Side-chain replacements in an antibody Fv modelled against Bacillus Hfq

An aspartate in a loop of the target, the RNA chaperone Hfq from Bacillus, is the most distinctive residue of the site, taking hydrogen bonds from the antibody through both its side chain and its backbone. All structures here are computer models, and all effects on binding are predicted from them rather than measured.

Target sequence: MFLKFDAILQYLDHCKMPCKFILQNGKTLSGIIDGRDPYMIYVQTDDKTHCVFKGSIIDLIPAEKLDLKEINSTTSKWEKSKEAKRQHV

Starting Fv: VH: QVQLQQSGPRLVRPSQTLSLTCAISGDSISTTSNRWSWIRQSPSRGLEWLGRTYYNSSWKNDYAVSVKSRITVNPDTSRNQFTLQLNSVTPEDTALYYCARNRISNLGLKIWGQGTLVTVSS VL: QSALTQPASVSGSPGQSITISCTGTSSNVGRGNYVSWYQQHPDKAPKVLLYEVSKRASGVSSRFSGSKSGNTASLTISGLQAEDQADYHCSSYVIRRGYVFGGGTKLTVL

This is the structural model for those sequences.
Amino acid sequence: MFLKFDAILQYLDHCKMPCKFILQNGKTLSGIIDGRDPYMIYVQTDDKTHCVFKGSIIDLIPAEKLDLKEINSTTSKWEKSKEAKRQHV
Amino acid sequence: QVQLQQSGPRLVRPSQTLSLTCAISGDSISTTSNRWSWIRQSPSRGLEWLGRTYYNSSWKNDYAVSVKSRITVNPDTSRNQFTLQLNSVTPEDTALYYCARNRISNLGLKIWGQGTLVTVSS
Amino acid sequence: QSALTQPASVSGSPGQSITISCTGTSSNVGRGNYVSWYQQHPDKAPKVLLYEVSKRASGVSSRFSGSKSGNTASLTISGLQAEDQADYHCSSYVIRRGYVFGGGTKLTVL
Repeated sequence: MFLKFDAILQYLDHCKMPCKFILQNGKTLSGIIDGRDPYMIYVQTDDKTHCVFKGSIIDLIPAEKLDLKEINSTTSKWEKSKEAKRQHV
Repeated sequence: QVQLQQSGPRLVRPSQTLSLTCAISGDSISTTSNRWSWIRQSPSRGLEWLGRTYYNSSWKNDYAVSVKSRITVNPDTSRNQFTLQLNSVTPEDTALYYCARNRISNLGLKIWGQGTLVTVSS
Repeated sequence: QSALTQPASVSGSPGQSITISCTGTSSNVGRGNYVSWYQQHPDKAPKVLLYEVSKRASGVSSRFSGSKSGNTASLTISGLQAEDQADYHCSSYVIRRGYVFGGGTKLTVL
């Protein structure tokens, strides 16, 4: 099954799942994803919000095991809901 | 040093609302990394997490499924405290109630209030 | 019924090691869920001992250790001391549902 990284990020952001992020410079962040744009994620930690380039993440460790089928179905439903709203505007 | 001080009535009649307050010192309730929980303890059920409130762009709540229809956890930023309201109580809600705090990076509940024993009886 | 199963009581002699189990399901322990352990002395609030399965909270003795396999987490106390006599609670965090707790274990030090 092919699953986009952005679908995983969308799911983690929606659920506010605690995660650890291991970055290219060796730094580890512990926090939640609290927003995204095409290039970055915004990671809220205990002390501050970090703006993290997606490409600088070498490992992402969620607090729970990911169910990739659940993520795929859940994010597909969100995308269908967004498309329906655009058609009614 | 963060401390939690609980207050509220110790006796509540069935069908009424249980209301408890947790006053915070040493930190702000609005600090976005804080999570403010209520937990209760009874001999029959042990420890039971009830819910939490926290600030992240707006005030958020998470509630345990078992009480979700009856619970409200409200922040009071002006008094730096948060409250538990549990509606329509029965004798099965008799328990020792705690407030507690964790931070976003650590799910362990490290800071606890002193506990308040609430009895629900006629 | 508590969401996680612990033995109701365990006992040991000073200097021995004991292990307390905490068994859940594939959805509340077996999904890589973070497990915490709390110690509670009579008339006191619980005190966190371990978080993230095996990490010790600040100031907690290395005599306390934790592990997890499948749906079961374990707390091991080595070199038992009289002050270890207390109730012990496990909890796990379940995303979107919050914390669930075990029923507690009374440890008696003989």

Numbering is sequential along each chain. The aspartate, target D46, meets CDR-H1 and CDR-H3 of VH, while VL lies against target C15, M17, P18, K20 and the A63–K65 loop. Each trial makes one replacement in the template, the best design up to that point, and is compared with it.

1. Predicted affinity for the target decreases following VL I95→Y in CDR-L3. The isoleucine rests against target C15, M17 and E64, and its backbone hydrogen-bonds to E64. With tyrosine, the model finds no reliable binding arrangement. The aromatic ring may fit poorly in a space suited to a compact aliphatic group, and the starting design remains the template.

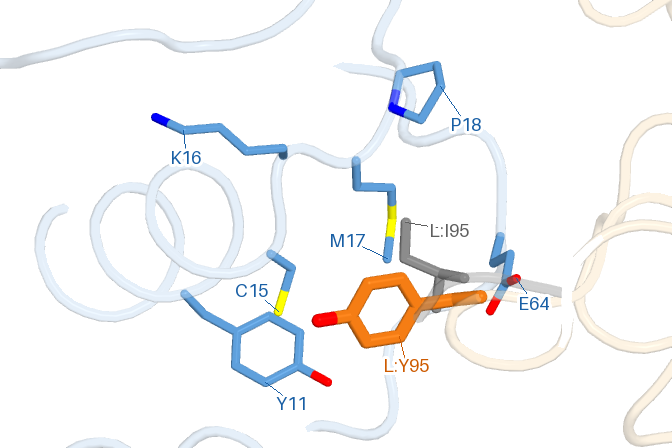
VL I95→Y is shown with the old side chain in gray, the new one in orange and target residues, including C15, M17 and E64, in blue. These views use one predicted model apiece and draw its polar contacts as dashes; a bond that most other predictions lack is treated as absent in the text.

2. All told, the VL I95→V variant is predicted to bind the target more strongly. Valine keeps the packing on target M17 and E64 and the backbone hydrogen bond to E64, but no longer reaches C15. It retains the β-branch of isoleucine with one carbon fewer, which may let the loop settle more comfortably. This variant becomes the template.

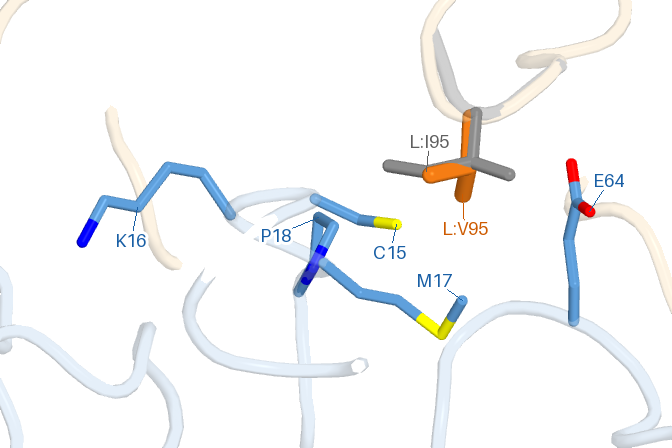
VL I95→V is shown beside target C15, M17, P18 and E64.

3. What VL V95→L produces is much weaker predicted binding. Valine sits against target M17 and E64, whereas the leucine variant cannot be placed with confidence. Leucine is also hydrophobic, but it is larger and branches one carbon farther from the backbone, so shape appears to matter here as well as chemistry. Valine stays.

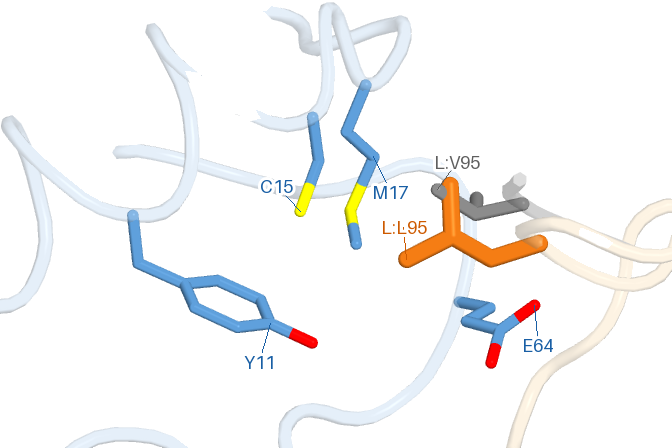
VL V95→L is shown with target Y11, C15, M17 and E64.

4. Following VL N33→R in CDR-L1, computed affinity falls sharply relative to the template. The asparagine hydrogen-bonds to target E64. Arginine could in principle pair with that carboxylate, yet no dependable model of the complex emerges. Its long side chain may be hard to accommodate so near the target loop, whatever its charge.

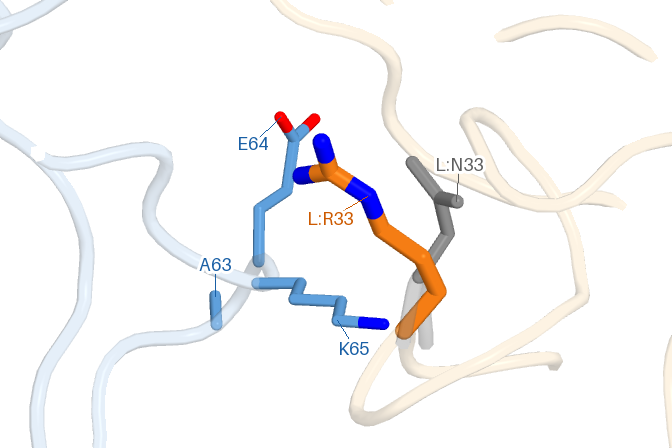
VL N33→R, laid onto the template's pose, is shown near target A63, E64 and K65.

5. The VH I104→S variant, altered in CDR-H3, is predicted to bind far more weakly. Isoleucine lies on the target strand residues G31 and Q44 while its backbone hydrogen-bonds to D46. With serine, the position of the Fv becomes uncertain. A small polar group probably cannot cover the same surface, and that packing may also steady the backbone against D46.

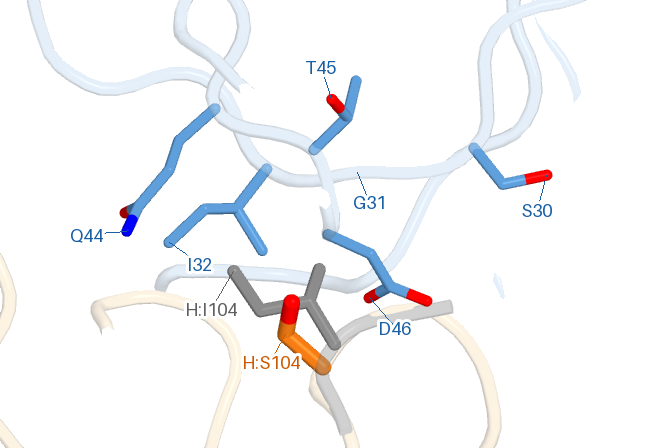
VH I104→S, superimposed on the template's pose, is shown with target G31, I32, Q44 and D46.

6. What VH N56→Y in CDR-H2 yields is weaker modelled binding. The hydrogen bond from asparagine to target D34 gives way to packing of the tyrosine on D34 and Q44. The broader contact apparently does not repay the lost bond, perhaps because a carboxylate is better served by a hydrogen-bond donor than by an adjacent ring. Asparagine is retained.

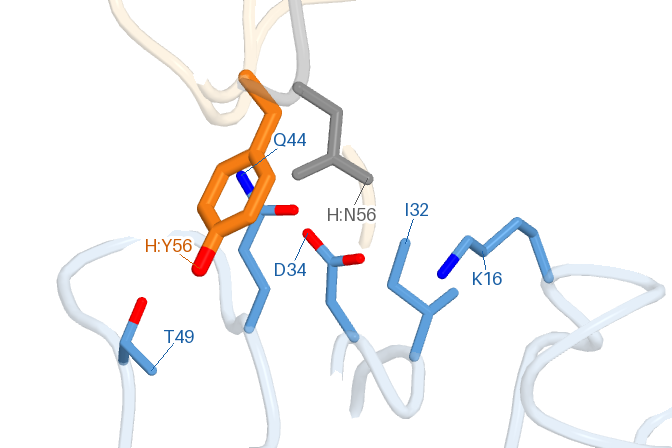
VH N56→Y is shown among target I32, D34 and Q44.

7. Expected affinity drops steeply following VL N33→Y. The template's asparagine bonds to target E64, but the variant has no well-defined pose from which new contacts can be read. Tyrosine and arginine differ in charge and shape yet are both much larger than asparagine, which suggests that this position has limited room.

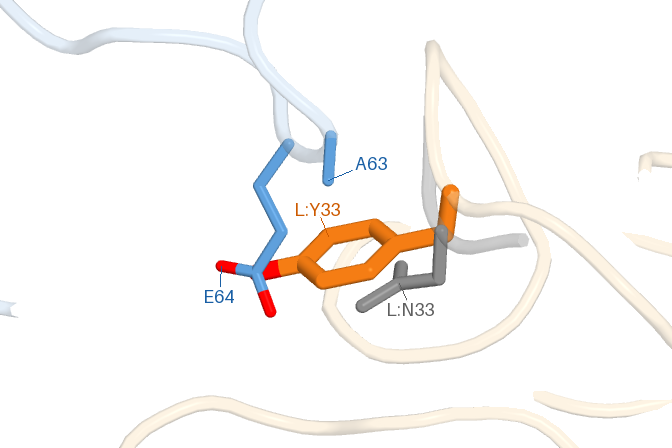
VL N33→Y, laid onto the template's pose, is shown next to target A63 and E64.

8. On balance, the VL G32→K variant in CDR-L1 is predicted to bind about as well as the template. Glycine only grazes target A63, E64 and K65, whereas lysine packs against E64 and forms a salt bridge with it. Neighbouring VL N33 exchanges its bond to E64 for hydrogen bonds to the backbone of target P62 and A63 and packing on A63. VL R31 loses a salt bridge with target E70. Gains and losses plausibly cancel, and the template is unchanged.

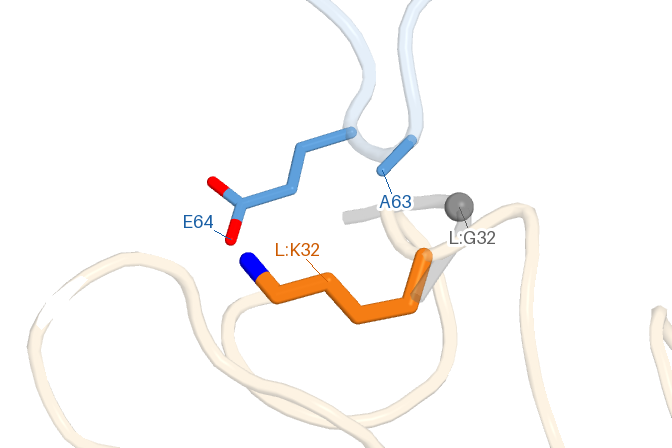
VL G32→K is shown with target A63 and E64.

9. What VH S105→G in CDR-H3 produces is a large loss of predicted binding. Serine hydrogen-bonds to target D46 through both backbone and side chain, and the glycine variant gives no trustworthy complex. Glycine removes the hydroxyl and makes the backbone more flexible, either of which could loosen the hold on the aspartate.

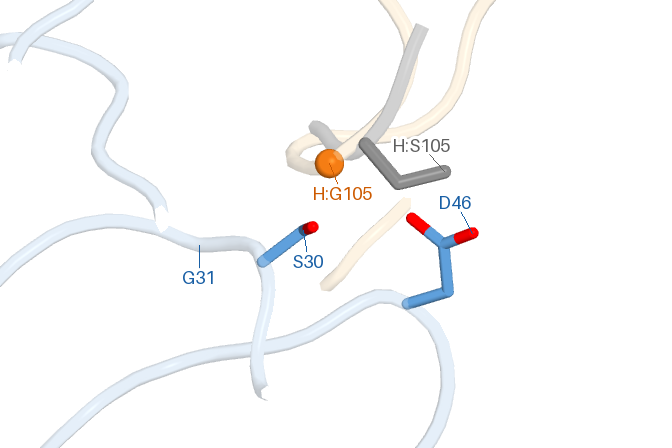
VH S105→G is shown beside target S30, G31 and D46.

10. Computed affinity is essentially maintained following VH Y54→F in CDR-H2. Tyrosine makes only glancing contact with target K16, and phenylalanine has no consistent contact with the target. The hydroxyl seems to contribute little at this edge of the interface, and the template keeps tyrosine.

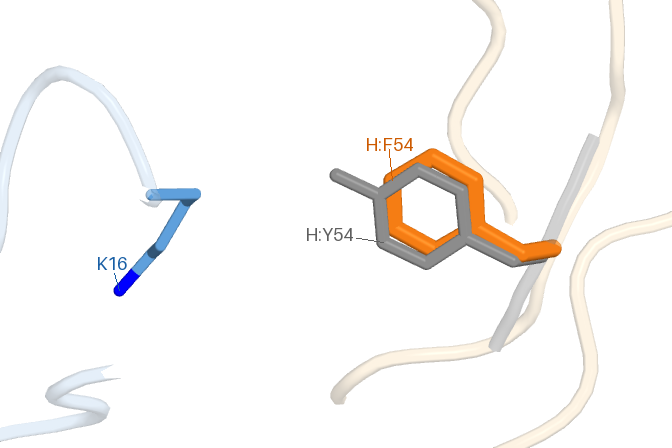
VH Y54→F is shown near target K16.

11. Overall, the VL V94→T variant in CDR-L3 is predicted to bind much as the template does. The two side chains are similar in size, and each just brushes target E64. Elsewhere, VL N33 loses its hydrogen bond to E64, VL V95 its packing on E64 and VL R96 its packing on target C15. The contacts do not explain why these losses cost so little. The replacement is not adopted in this trial.

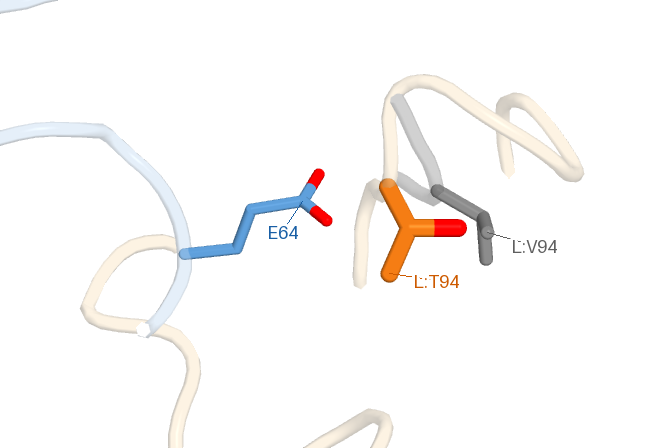
VL V94→T is shown with target E64.

12. What VH R103→K in CDR-H3 gives is practically unaltered binding in the model. Arginine lies against target D46 and hydrogen-bonds to its backbone. Lysine keeps the packing without the bond, while VH I104 gains packing on target I32, T45 and D46. That gain may compensate, and either long cationic side chain seems to suit the acidic loop. Arginine remains.

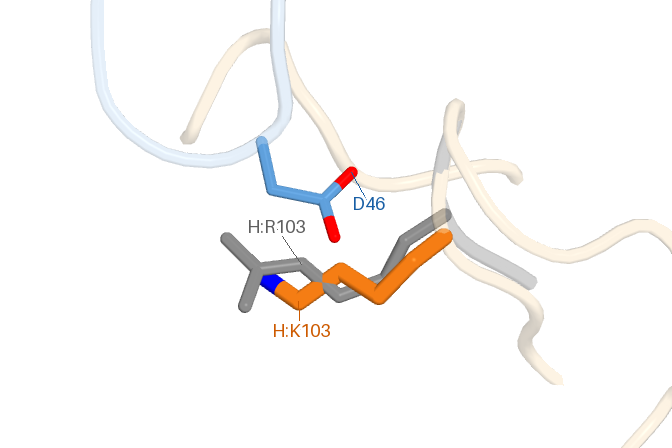
VH R103→K is shown against target D46.

13. Predicted affinity decreases greatly following VH S105→N. Where serine engages target D46 with its backbone and hydroxyl, asparagine leaves the complex without a convincing pose. An amide can also donate hydrogen bonds, so polarity alone appears insufficient. Together with the glycine result, this points to a need for a short donor held close to the backbone.

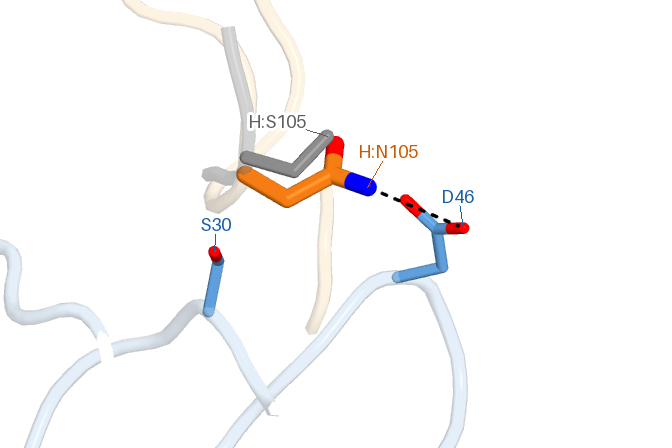
VH S105→N is shown with target S30 and D46.

14. All told, the VL G32→T variant is expected to bind more strongly. Like glycine, threonine makes only marginal contact with target A63 and E64, and the larger changes occur around it. VL N33 gains a backbone-to-backbone hydrogen bond and packing with target A63, and VL Y34 gains packing on target P18. The bond from VL N33 to E64 is lost, as is the packing of VL Y93 on P18 and VL V95 on E64. Threonine may act indirectly, restricting CDR-L1 to a favorable shape. This variant becomes the template.

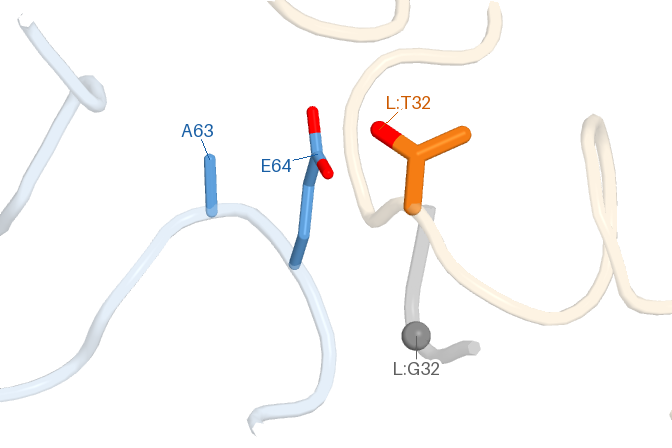
VL G32→T is shown beside target A63 and E64.

15. What VH R103→H produces is far weaker computed binding. Arginine packs against target D46 and bonds to its backbone, but the histidine variant cannot be positioned reliably. Since lysine is tolerated without that bond, the likelier cause is that histidine is shorter, more rigid and mostly uncharged at neutral pH.

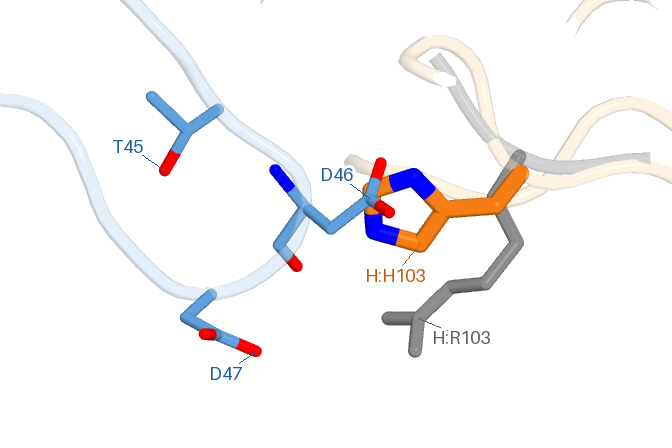
VH R103→H, overlaid on the template's pose, is shown with target T45, D46 and D47.

16. Modelled affinity increases following VL V94→T, now made in the template carrying VL T32. Here valine and threonine both pack against target E64. VL R31 gains packing on E64 and VL Y93 returns to target P18, while VL N33 loses its packing on target A63. The contrast with trial 11 suggests that the value of this threonine depends on how CDR-L1 is arranged. The replacement is carried forward.

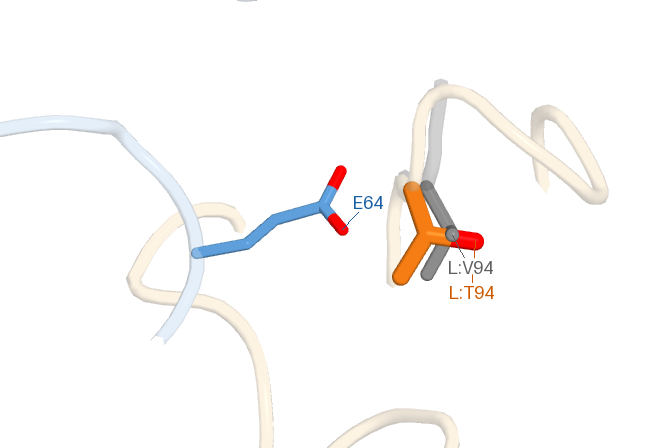
VL V94→T is shown alongside target E64.

17. The VL N33→L variant is predicted to bind with no clear difference from the template. Leucine preserves the backbone-to-backbone hydrogen bond with target A63 and adds packing on that residue, while VL Y93 loses contact with target P18. In this template asparagine bonds only through its backbone, which may explain why a nonpolar residue of similar size can stand in. The template keeps asparagine.

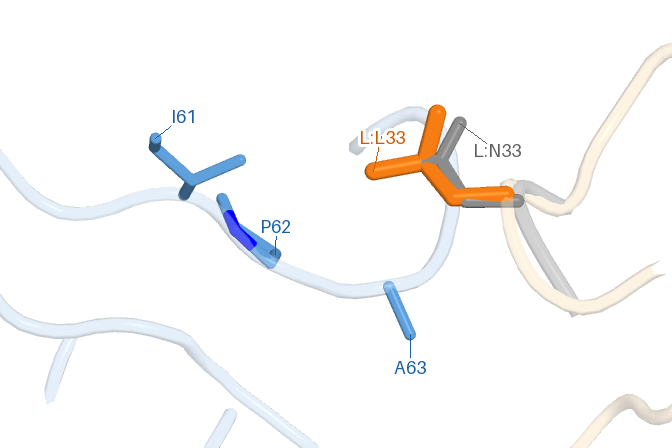
VL N33→L is shown with target I61, P62 and A63.

The best design overall is that of trial 16, which combines VL G32→T, V94→T and I95→V with an unchanged VH. It is predicted to bind far more strongly than the starting Fv, and its interface is modelled with moderate confidence.

Final Fv: VH: QVQLQQSGPRLVRPSQTLSLTCAISGDSISTTSNRWSWIRQSPSRGLEWLGRTYYNSSWKNDYAVSVKSRITVNPDTSRNQFTLQLNSVTPEDTALYYCARNRISNLGLKIWGQGTLVTVSS VL: QSALTQPASVSGSPGQSITISCTGTSSNVGRTNYVSWYQQHPDKAPKVLLYEVSKRASGVSSRFSGSKSGNTASLTISGLQAEDQADYHCSSYTVRRGYVFGGGTKLTVL

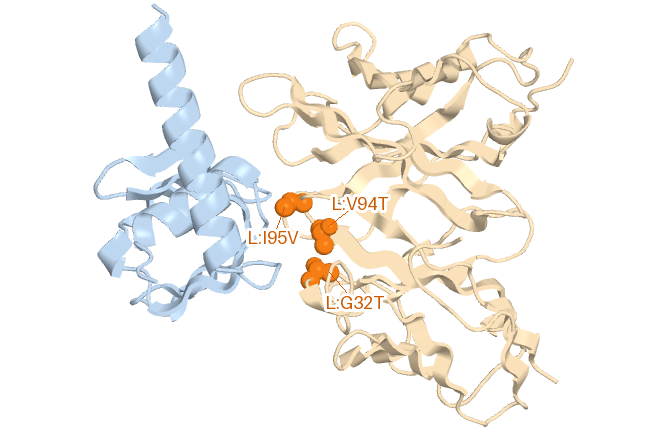
The whole final complex is shown with the target in pale blue, the Fv in pale orange and the side chains that differ from the start as orange spheres.

The predictions favor a binder that holds target D46 with CDR-H3. This calls for a long cationic side chain at VH 103, either arginine or lysine, a substantial hydrophobe such as isoleucine at VH 104 to cover target G31 and Q44, and serine at VH 105 to bond to the carboxylate. Asparagine at VH 56 suits target D34. VH T32 and S33 bond to target Q44 and D46, VH L107 rests on target P18 and VL E52 pairs with target K20, although no trial tests these positions.

Along target M17 and the A63–K65 loop, the predictions favor compact, β-branched VL residues: valine at 95, threonine at 32 and, once that is present, threonine at 94. VL 33 is best kept moderate in size, with its backbone bonded to target A63. The choices they disfavor are arginine or tyrosine at VL 33, leucine or tyrosine at VL 95, tyrosine at VH 56, histidine at VH 103, serine at VH 104, and glycine or asparagine at VH 105.